# Mutations across a nanobody interface with a dinitrogenase cofactor biosynthesis domain

The target is a bacterial dinitrogenase iron-molybdenum cofactor biosynthesis domain-containing protein.

Target sequence: MNPLIAVTSQNRKTVTSHAGLCRKFWLYPIENGMPGERRLVELAKDESFRATPGGLPAALTGITAFISQGMGQGMLMRLQRMGVQGWITAEADPDAAVQAFLRGEASAQPEEHGPEQDHDHEDEDED

Starting nanobody, numbered sequentially along the chain shown: QVQLQESGGGLVQAGGSLRLSCAASRSISKLGILNWYRQPPGMQRELVATIINGVVREYADSVKGRFTISRDRARNTVYLQMNSLKPEDTGVYYCNAYQFSPVRNSADEYWGQGTQVTVSS

A model of the two together, with the target as the first chain:
Amino acid sequence: MNPLIAVTSQNRKTVTSHAGLCRKFWLYPIENGMPGERRLVELAKDESFRATPGGLPAALTGITAFISQGMGQGMLMRLQRMGVQGWITAEADPDAAVQAFLRGEASAQPEEHGPEQDHDHEDEDED
Amino acid sequence: QVQLQESGGGLVQAGGSLRLSCAASRSISKLGILNWYRQPPGMQRELVATIINGVVREYADSVKGRFTISRDRARNTVYLQMNSLKPEDTGVYYCNAYQFSPVRNSADEYWGQGTQVTVSS
């Protein structure tokens, strides 16, 4: 029973600022209270959060926590329904984000009108 | 440096419930990973439940759906709510914690002394 933590990292170097568009993730197994050897996973071209409404992309099967620098309330609720804890980090380095999570640091606030919604545009942001 | 003390064990009939408590001598917010283990008679200690950062909860398959781990920051206490108890849940239950130390790049491990749970048929 080892927890598995995903961290969004589209560029493989830093934590991604918007979880819903990310296709690359570091997976960290937690062994004896410590982060173990991380592994990069990548979603297939047609496998994204937008392409899997109400679900979790198959490459992320088995995660128990999902860390990003930003995600909206809708993403947090989706993760919760799947038994996955979303957590928003201020850290830019993926290793540091996992360490902060393991130290008991609080999550940052979710985005209210996140860019993950829509249709990309424009009009609705004026509200 | 951190002391953990379990309580709430006892004798209960199959189908019954117990709530175990684990009081910590320091703030449990800094104990990023908190666990319950049990040691059945004549067997090795086994992990039962984990809570990470107060929010991630994991359970052994044998207790999933029946046991719930939680914490109360105000009381510095971790709980294990055990419902629908079975004779095979009999054992000594231990509270365990890891405190990650970035400076030493290690995790300090702490154990309580245990509390007996006996489930009669």

Structures and effects alike are computed, not measured: each reported effect rests on how a structure prediction model scored the interface.

## The second loop beside Pro3 and Phe101

The first candidate carried I52Y and E58N, both in CDR2 of the binder. In the starting design, the first incumbent, Ile52 packed against target Pro3 and Phe101, while Glu58 lay against target Met1 and Thr64. The pair was predicted to diminish binding sharply, and the starting design remained the incumbent. The model settled on no dependable placement for either new side chain, so the contacts do not explain the loss. One possibility is that tyrosine was too bulky and too polar for the space that Ile52 filled, but the two mutations were not separated.

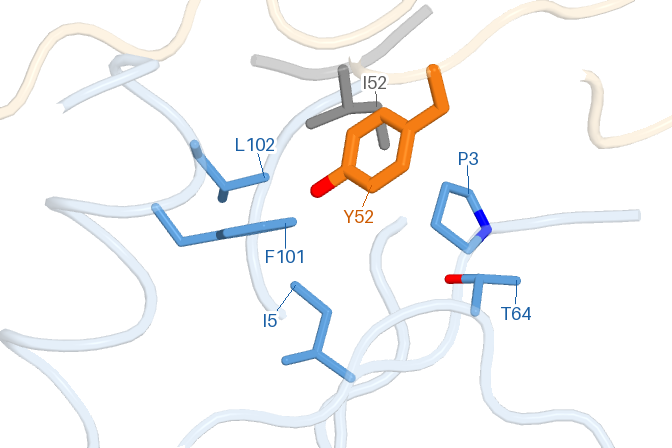
Close-up of I52Y, with the old side chain in gray, the new one in orange and target residues including Pro3, Thr64, Phe101 and Leu102 in blue. Only one of the repeated predictions is pictured each time, with dashes for its possible hydrogen bonds; a bond that most other predictions lack is treated as absent in the text.

The next candidate combined T50R and N53D, again in CDR2. Thr50 made only slight contact with target Met1. Asn53 did much more: its side chain hydrogen-bonded to the backbone of target Phe101 and Glu105, and it also packed on Phe101 and Gly104. The modelled interaction became far weaker, and neither mutation was kept. No reliable pose emerged from which to read new contacts. Aspartate is close to asparagine in size but negatively charged, which may have suited a site beside Glu105 poorly; the arginine at position 50 could also have contributed.

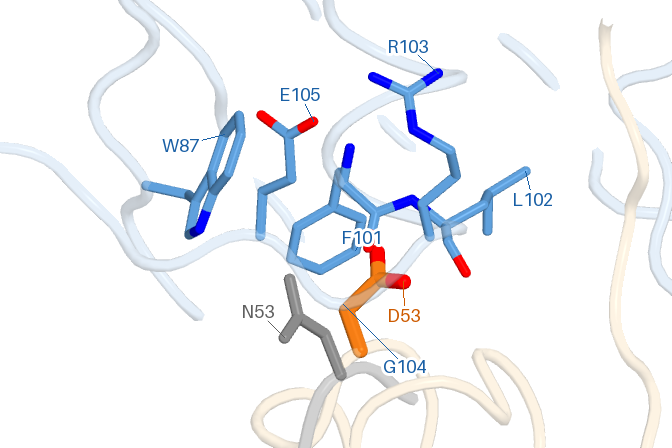
Close-up of N53D, with the variant laid onto the earlier design's pose and target residues including Phe101, Gly104 and Glu105 drawn.

Asn53 was changed again in the third candidate, this time as N53L, together with A107V in CDR3. Asn53 still held its hydrogen bonds to the backbone of Phe101 and Glu105, and Ala107 packed against target Gly33 and Met34. Binding was predicted to fall steeply, leaving the starting design in place. The variant's contacts could not be assigned with any certainty. Leucine's side chain cannot form hydrogen bonds, a likely handicap where asparagine had made two, although the larger valine at 107 may have shared in the loss.

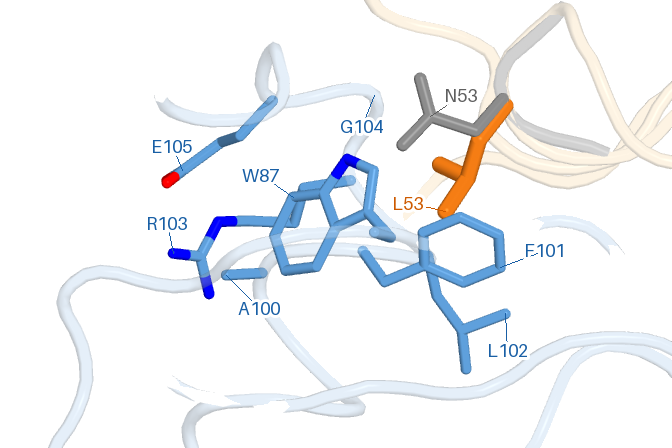
Close-up of N53L, with the variant laid onto the earlier design's pose and target residues including Phe101, Gly104 and Glu105 drawn.

## Where the first and third loops meet Gly33

I33M was a single mutation in CDR1. Ile33 of the binder packed on Gly33 and Leu102 of the target. The change was predicted to boost binding, and the I33M design became the incumbent. Met33 still packed on target Gly33 but now reached Pro3 instead of Leu102, and Tyr98 in CDR3 gained a hydrogen bond to target Asn32. Methionine's longer, flexible, nonpolar side chain probably suited this surface better than the branched isoleucine. Because nothing else was altered, the gain can be assigned to this mutation.

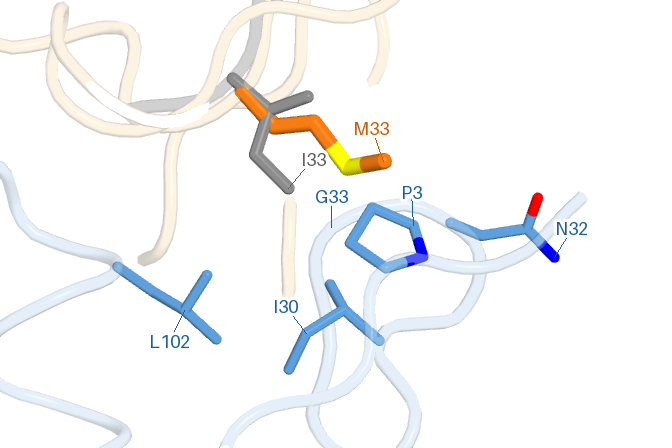
Close-up of I33M, with target residues Pro3, Ile30, Asn32, Gly33 and Leu102 drawn.

Two CDR3 positions changed in the following candidate, Y98E and A107G. Tyr98 packed on target Asn32 and Gly33 and hydrogen-bonded to Asn32; Ala107 packed on Met34. The modelled interaction was much weaker, so the I33M design stayed the incumbent. The new side chains had no trustworthy placement. Glutamate lacks the aromatic ring with which Tyr98 covered this patch, a plausible reason for the loss, while glycine also removed the small methyl group of Ala107.

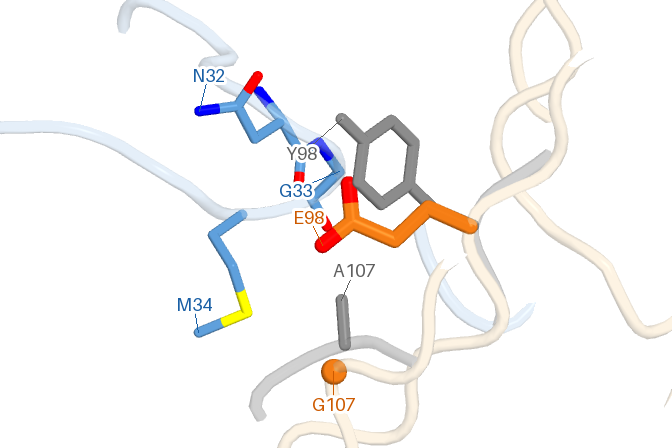
Close-up of Y98E and A107G, with the variant laid onto the earlier design's pose and target residues Asn32, Gly33 and Met34 drawn.

K30Q in CDR1 was then paired with F100S in CDR3. Lys30 only grazed target Arg103, whereas Phe100 packed on Met34 and Gln99. This pair, too, was predicted to diminish binding severely, and the incumbent did not change. The prediction gave no firm position for either replacement. Serine is small and polar, so it probably could not replace the nonpolar surface of phenylalanine; the contribution of K30Q remains unknown.

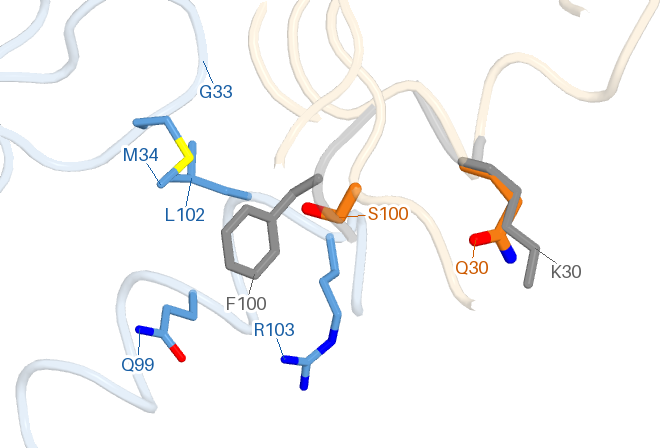
Close-up of F100S and K30Q, with the variant laid onto the earlier design's pose and target residues including Met34, Gln99 and Arg103 drawn.

## The first loop near Arg103, and the second loop again

S29R was tested alone in CDR1. Ser29 had only marginal contact with target Arg103 and Gly104. Predicted binding was essentially unchanged, and the mutation was not carried forward. Arg29 touched the same two residues just as lightly. With so little contact before or after, the position appeared to matter little, at least for these two side chains.

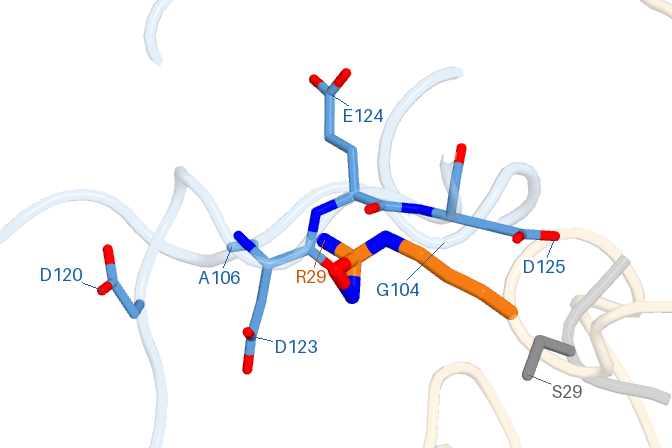
Close-up of S29R, with target residues including Gly104, Asp120, Asp123 and Glu124 drawn.

The next candidate joined K30Y in CDR1 to N53Q in CDR2. Lys30 still made only slight contact with Arg103, and Asn53 kept both its backbone-directed hydrogen bonds and its packing on Phe101 and Gly104. Binding was predicted to drop heavily, and the I33M design was retained. No contacts could be read with confidence for Tyr30 or Gln53. Glutamine has the same amide group as asparagine but a longer side chain, so size may have mattered as well as hydrogen-bonding ability. The tyrosine cannot be excluded as a cause.

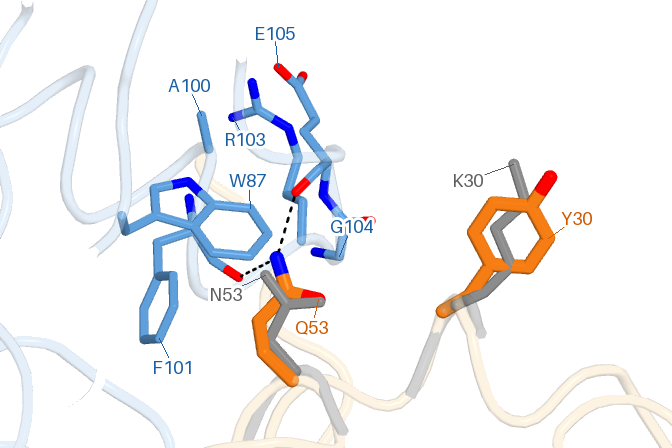
Close-up of N53Q and K30Y, with target residues including Phe101, Arg103, Gly104 and Glu105 drawn.

Position 52 returned in a candidate with I52F and Y59H, both in CDR2. Ile52 packed on Pro3 and Phe101, while Tyr59 had no steady contact with the target. The outcome was a far weaker modelled interaction, and both mutations were dropped. Again the variant lacked a dependable pose. Phenylalanine is nonpolar like isoleucine but bulkier, which suggests that the space beside Pro3 and Phe101 was limited. This remains tentative, since Y59H was present too.

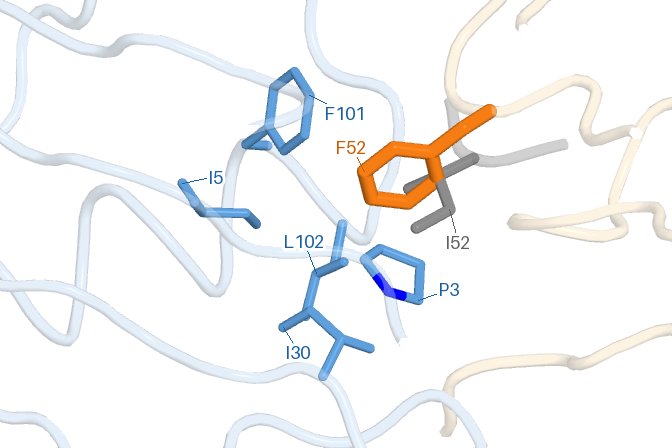
Close-up of I52F, with target residues including Pro3, Phe101 and Leu102 drawn.

## From Thr64 across to Arg103

E58V in CDR2 was combined with P102N in CDR3. In the incumbent, Glu58 packed on target Pro3 and Thr64 and hydrogen-bonded to Thr64; Pro102 packed on Arg103. The pair was predicted to boost binding, and both mutations entered the new incumbent. Val58 gave up the hydrogen bond but packed on Met1, Pro3 and Thr64, while Asn102 hydrogen-bonded to Arg103. Elsewhere, Tyr98 moved its hydrogen bond to the backbone of Asn32 and packed on Met34, and the backbone of Ser101 hydrogen-bonded to Gln99. A nonpolar residue facing Met1 and Pro3, and a polar one facing Arg103, both make chemical sense, but their shares of the gain are unknown.

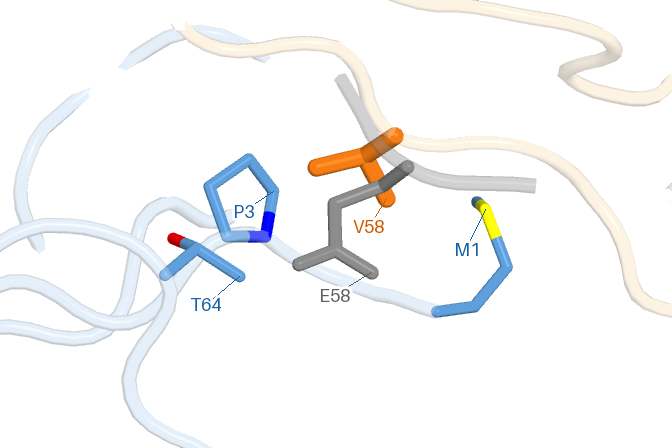
Close-up of E58V, with target residues Met1, Pro3 and Thr64 drawn.

The next candidate carried V58I and Y98N. Val58 packed on Met1, Pro3 and Thr64, and Tyr98 packed on Gly33 and Met34 while hydrogen-bonding to the backbone of Asn32. Predicted binding fell sharply, and the incumbent stood. Ile58 kept all three of valine's contacts, but Asn98 retained only the packing on Gly33, and Met33 lost its packing on Ile30 and Gly33. The loss of tyrosine's aromatic surface is the likelier cause, though V58I was never tested alone.

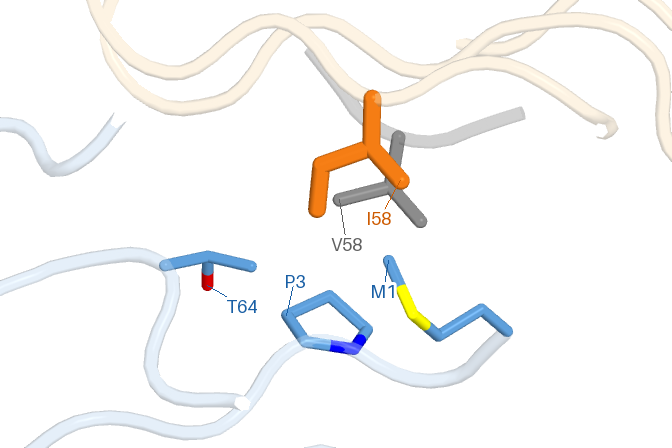
Close-up of V58I, with target residues Met1, Pro3 and Thr64 drawn.

Y98L and F100L came next, replacing two aromatic residues in CDR3. Tyr98 had the contacts just described, and Phe100 packed on Met34, Leu102 and Arg103. Together they were predicted to diminish binding greatly, so neither was kept. Leu98 made only faint contact with Asn32 and Gly33 and could not replace tyrosine's hydrogen bond. Leu100, by contrast, kept its predecessor's contacts and added Gln99. Backbone hydrogen bonds from Ser101 and Ser106 to the target also disappeared. The weaker contacts at position 98 offer one explanation, without clearing F100L.

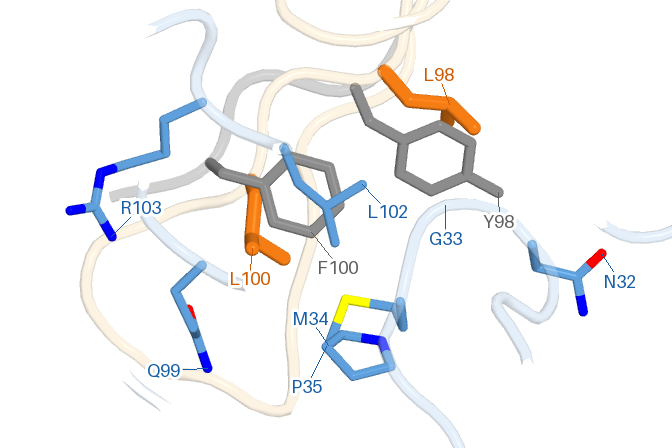
Close-up of F100L and Y98L, with target residues including Asn32, Gly33, Met34 and Gln99 drawn.

## The third loop at Met34, and Val55 by Gln85

F100H and A107F were introduced together in CDR3. Phe100 packed on Met34, Leu102 and Arg103, and Ala107 packed on Met34. The modelled interaction became plainly weaker, and the incumbent was unchanged. His100 gained a hydrogen bond to the backbone of Gly33 but lost the packing on Met34; Phe107 still packed on Met34, while Tyr98 no longer did. Histidine is more polar than phenylalanine, perhaps a poorer match for Met34, but the bulky change at 107 blurs the reading.

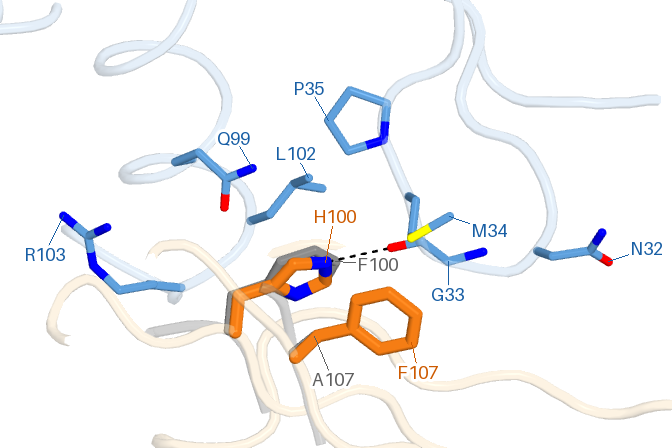
Close-up of F100H and A107F, with target residues including Gly33, Met34, Leu102 and Arg103 drawn.

V55Q in CDR2 was paired with R104S in CDR3. Val55 packed on target Gln85 and Phe101, and Arg104 formed a salt bridge with target Asp93. Binding was predicted to decline markedly, and both mutations were rejected. Gln55 hydrogen-bonded to Gln85 but no longer packed on Phe101, and Ser104 had no steady contact. Serine is uncharged, so the salt bridge was necessarily lost. Either change could account for the decline.

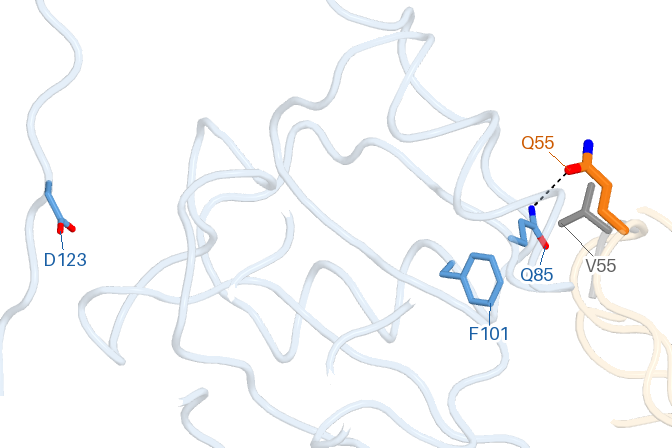
Close-up of V55Q, with target residues Gln85, Phe101 and Asp123 drawn.

N102T and N105Q followed, both in CDR3. Asn102 hydrogen-bonded to target Arg103, and the backbone of Asn105 hydrogen-bonded to Gln99. The modelled interaction got stronger, and both mutations joined the incumbent. Thr102 preserved the hydrogen bond to Arg103, while Gln105 reached Gln99 with its side chain. The pose also shifted: Tyr98 hydrogen-bonded to Asn32 itself rather than its backbone, and Ala107 packed on Gly33 again. Glutamine's longer polar side chain may have helped, but the shift prevents credit from being divided.

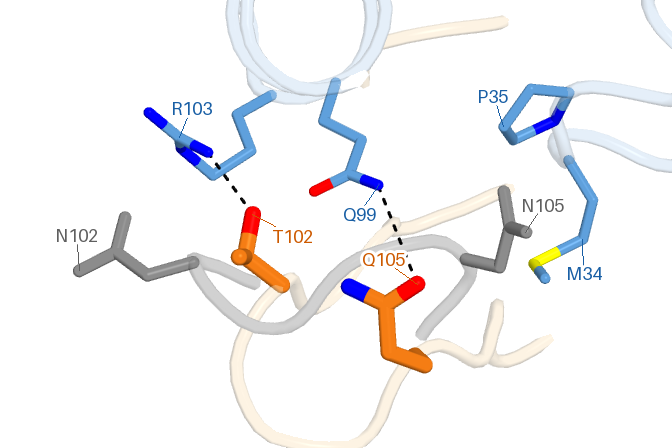
Close-up of N105Q and N102T, with target residues Met34, Pro35, Gln99 and Arg103 drawn.

Another CDR2 candidate combined V55D with Y59F. Val55 packed on Gln85 and Phe101; Tyr59 only brushed Met1. The pair was predicted to diminish binding strongly, and the incumbent held. Asp55 barely met Gln85 and lost Phe101, while Phe59 had no steady contact. A charged side chain was probably a poor substitute for valine against aromatic Phe101, although Y59F was not tested separately.

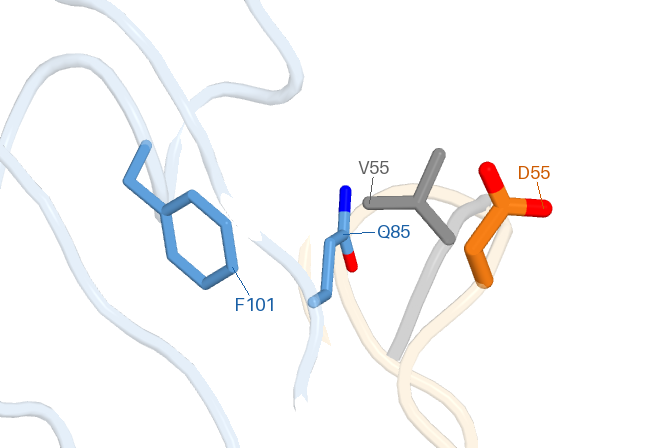
Close-up of V55D, with target residues Gln85 and Phe101 drawn.

The overall best design was therefore the incumbent carrying I33M, E58V, P102T and N105Q relative to the start, with a predicted improvement that was large.

Final nanobody: QVQLQESGGGLVQAGGSLRLSCAASRSISKLGMLNWYRQPPGMQRELVATIINGVVRVYADSVKGRFTISRDRARNTVYLQMNSLKPEDTGVYYCNAYQFSTVRQSADEYWGQGTQVTVSS

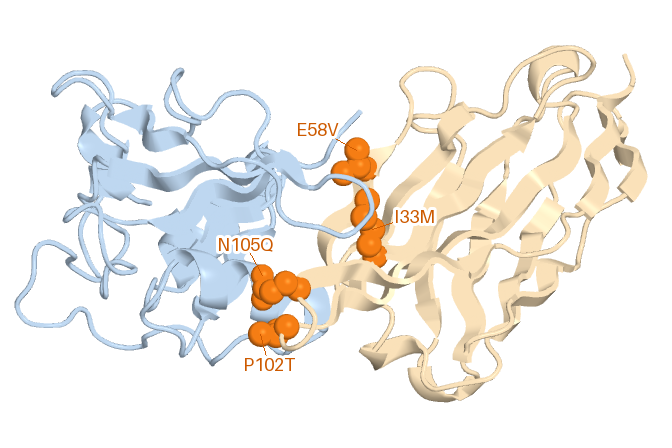
The whole final complex, with the target in pale blue, the binder in pale orange and the side chains that differ from the start shown as orange spheres.

## What this target wants from a binder

The predictions favor a nonpolar CDR2 surface against Met1, Pro3, Gln85 and Phe101. Ile52 is best left alone, since both aromatic replacements accompanied large losses. Valine suits position 55, where neither glutamine nor aspartate kept the packing on Phe101. Valine at 58 belonged to an improved pair; isoleucine kept its contacts, but its own effect is unresolved.

Asn53 deserves particular care. Aspartate, leucine and glutamine all appeared in much weaker candidates, consistent with a need for an uncharged, hydrogen-bonding side chain of asparagine's size. Each had a partner mutation, however.

In CDR1, methionine at 33 has the clearest support because it was tested alone. Position 29 tolerated arginine without benefit, and changes to Lys30 were never isolated.

In CDR3, Tyr98 offers both an aromatic surface and a hydrogen bond near Asn32 and Gly33; glutamate, asparagine and leucine all coincided with large losses. Phe100 favors a large aromatic, nonpolar side chain near Met34, although the leucine result is confounded. Ala107 is safest kept small, but glycine did not help either. A polar residue at 102 facing Arg103 and glutamine at 105 facing Gln99 are both favored, with credit shared among paired mutations. Arg104 is worth keeping for its salt bridge with Asp93, though its separate value is untested.

The main things to avoid are bulk at 52, charge at 53 or 55, and loss of the aromatic ring at 98.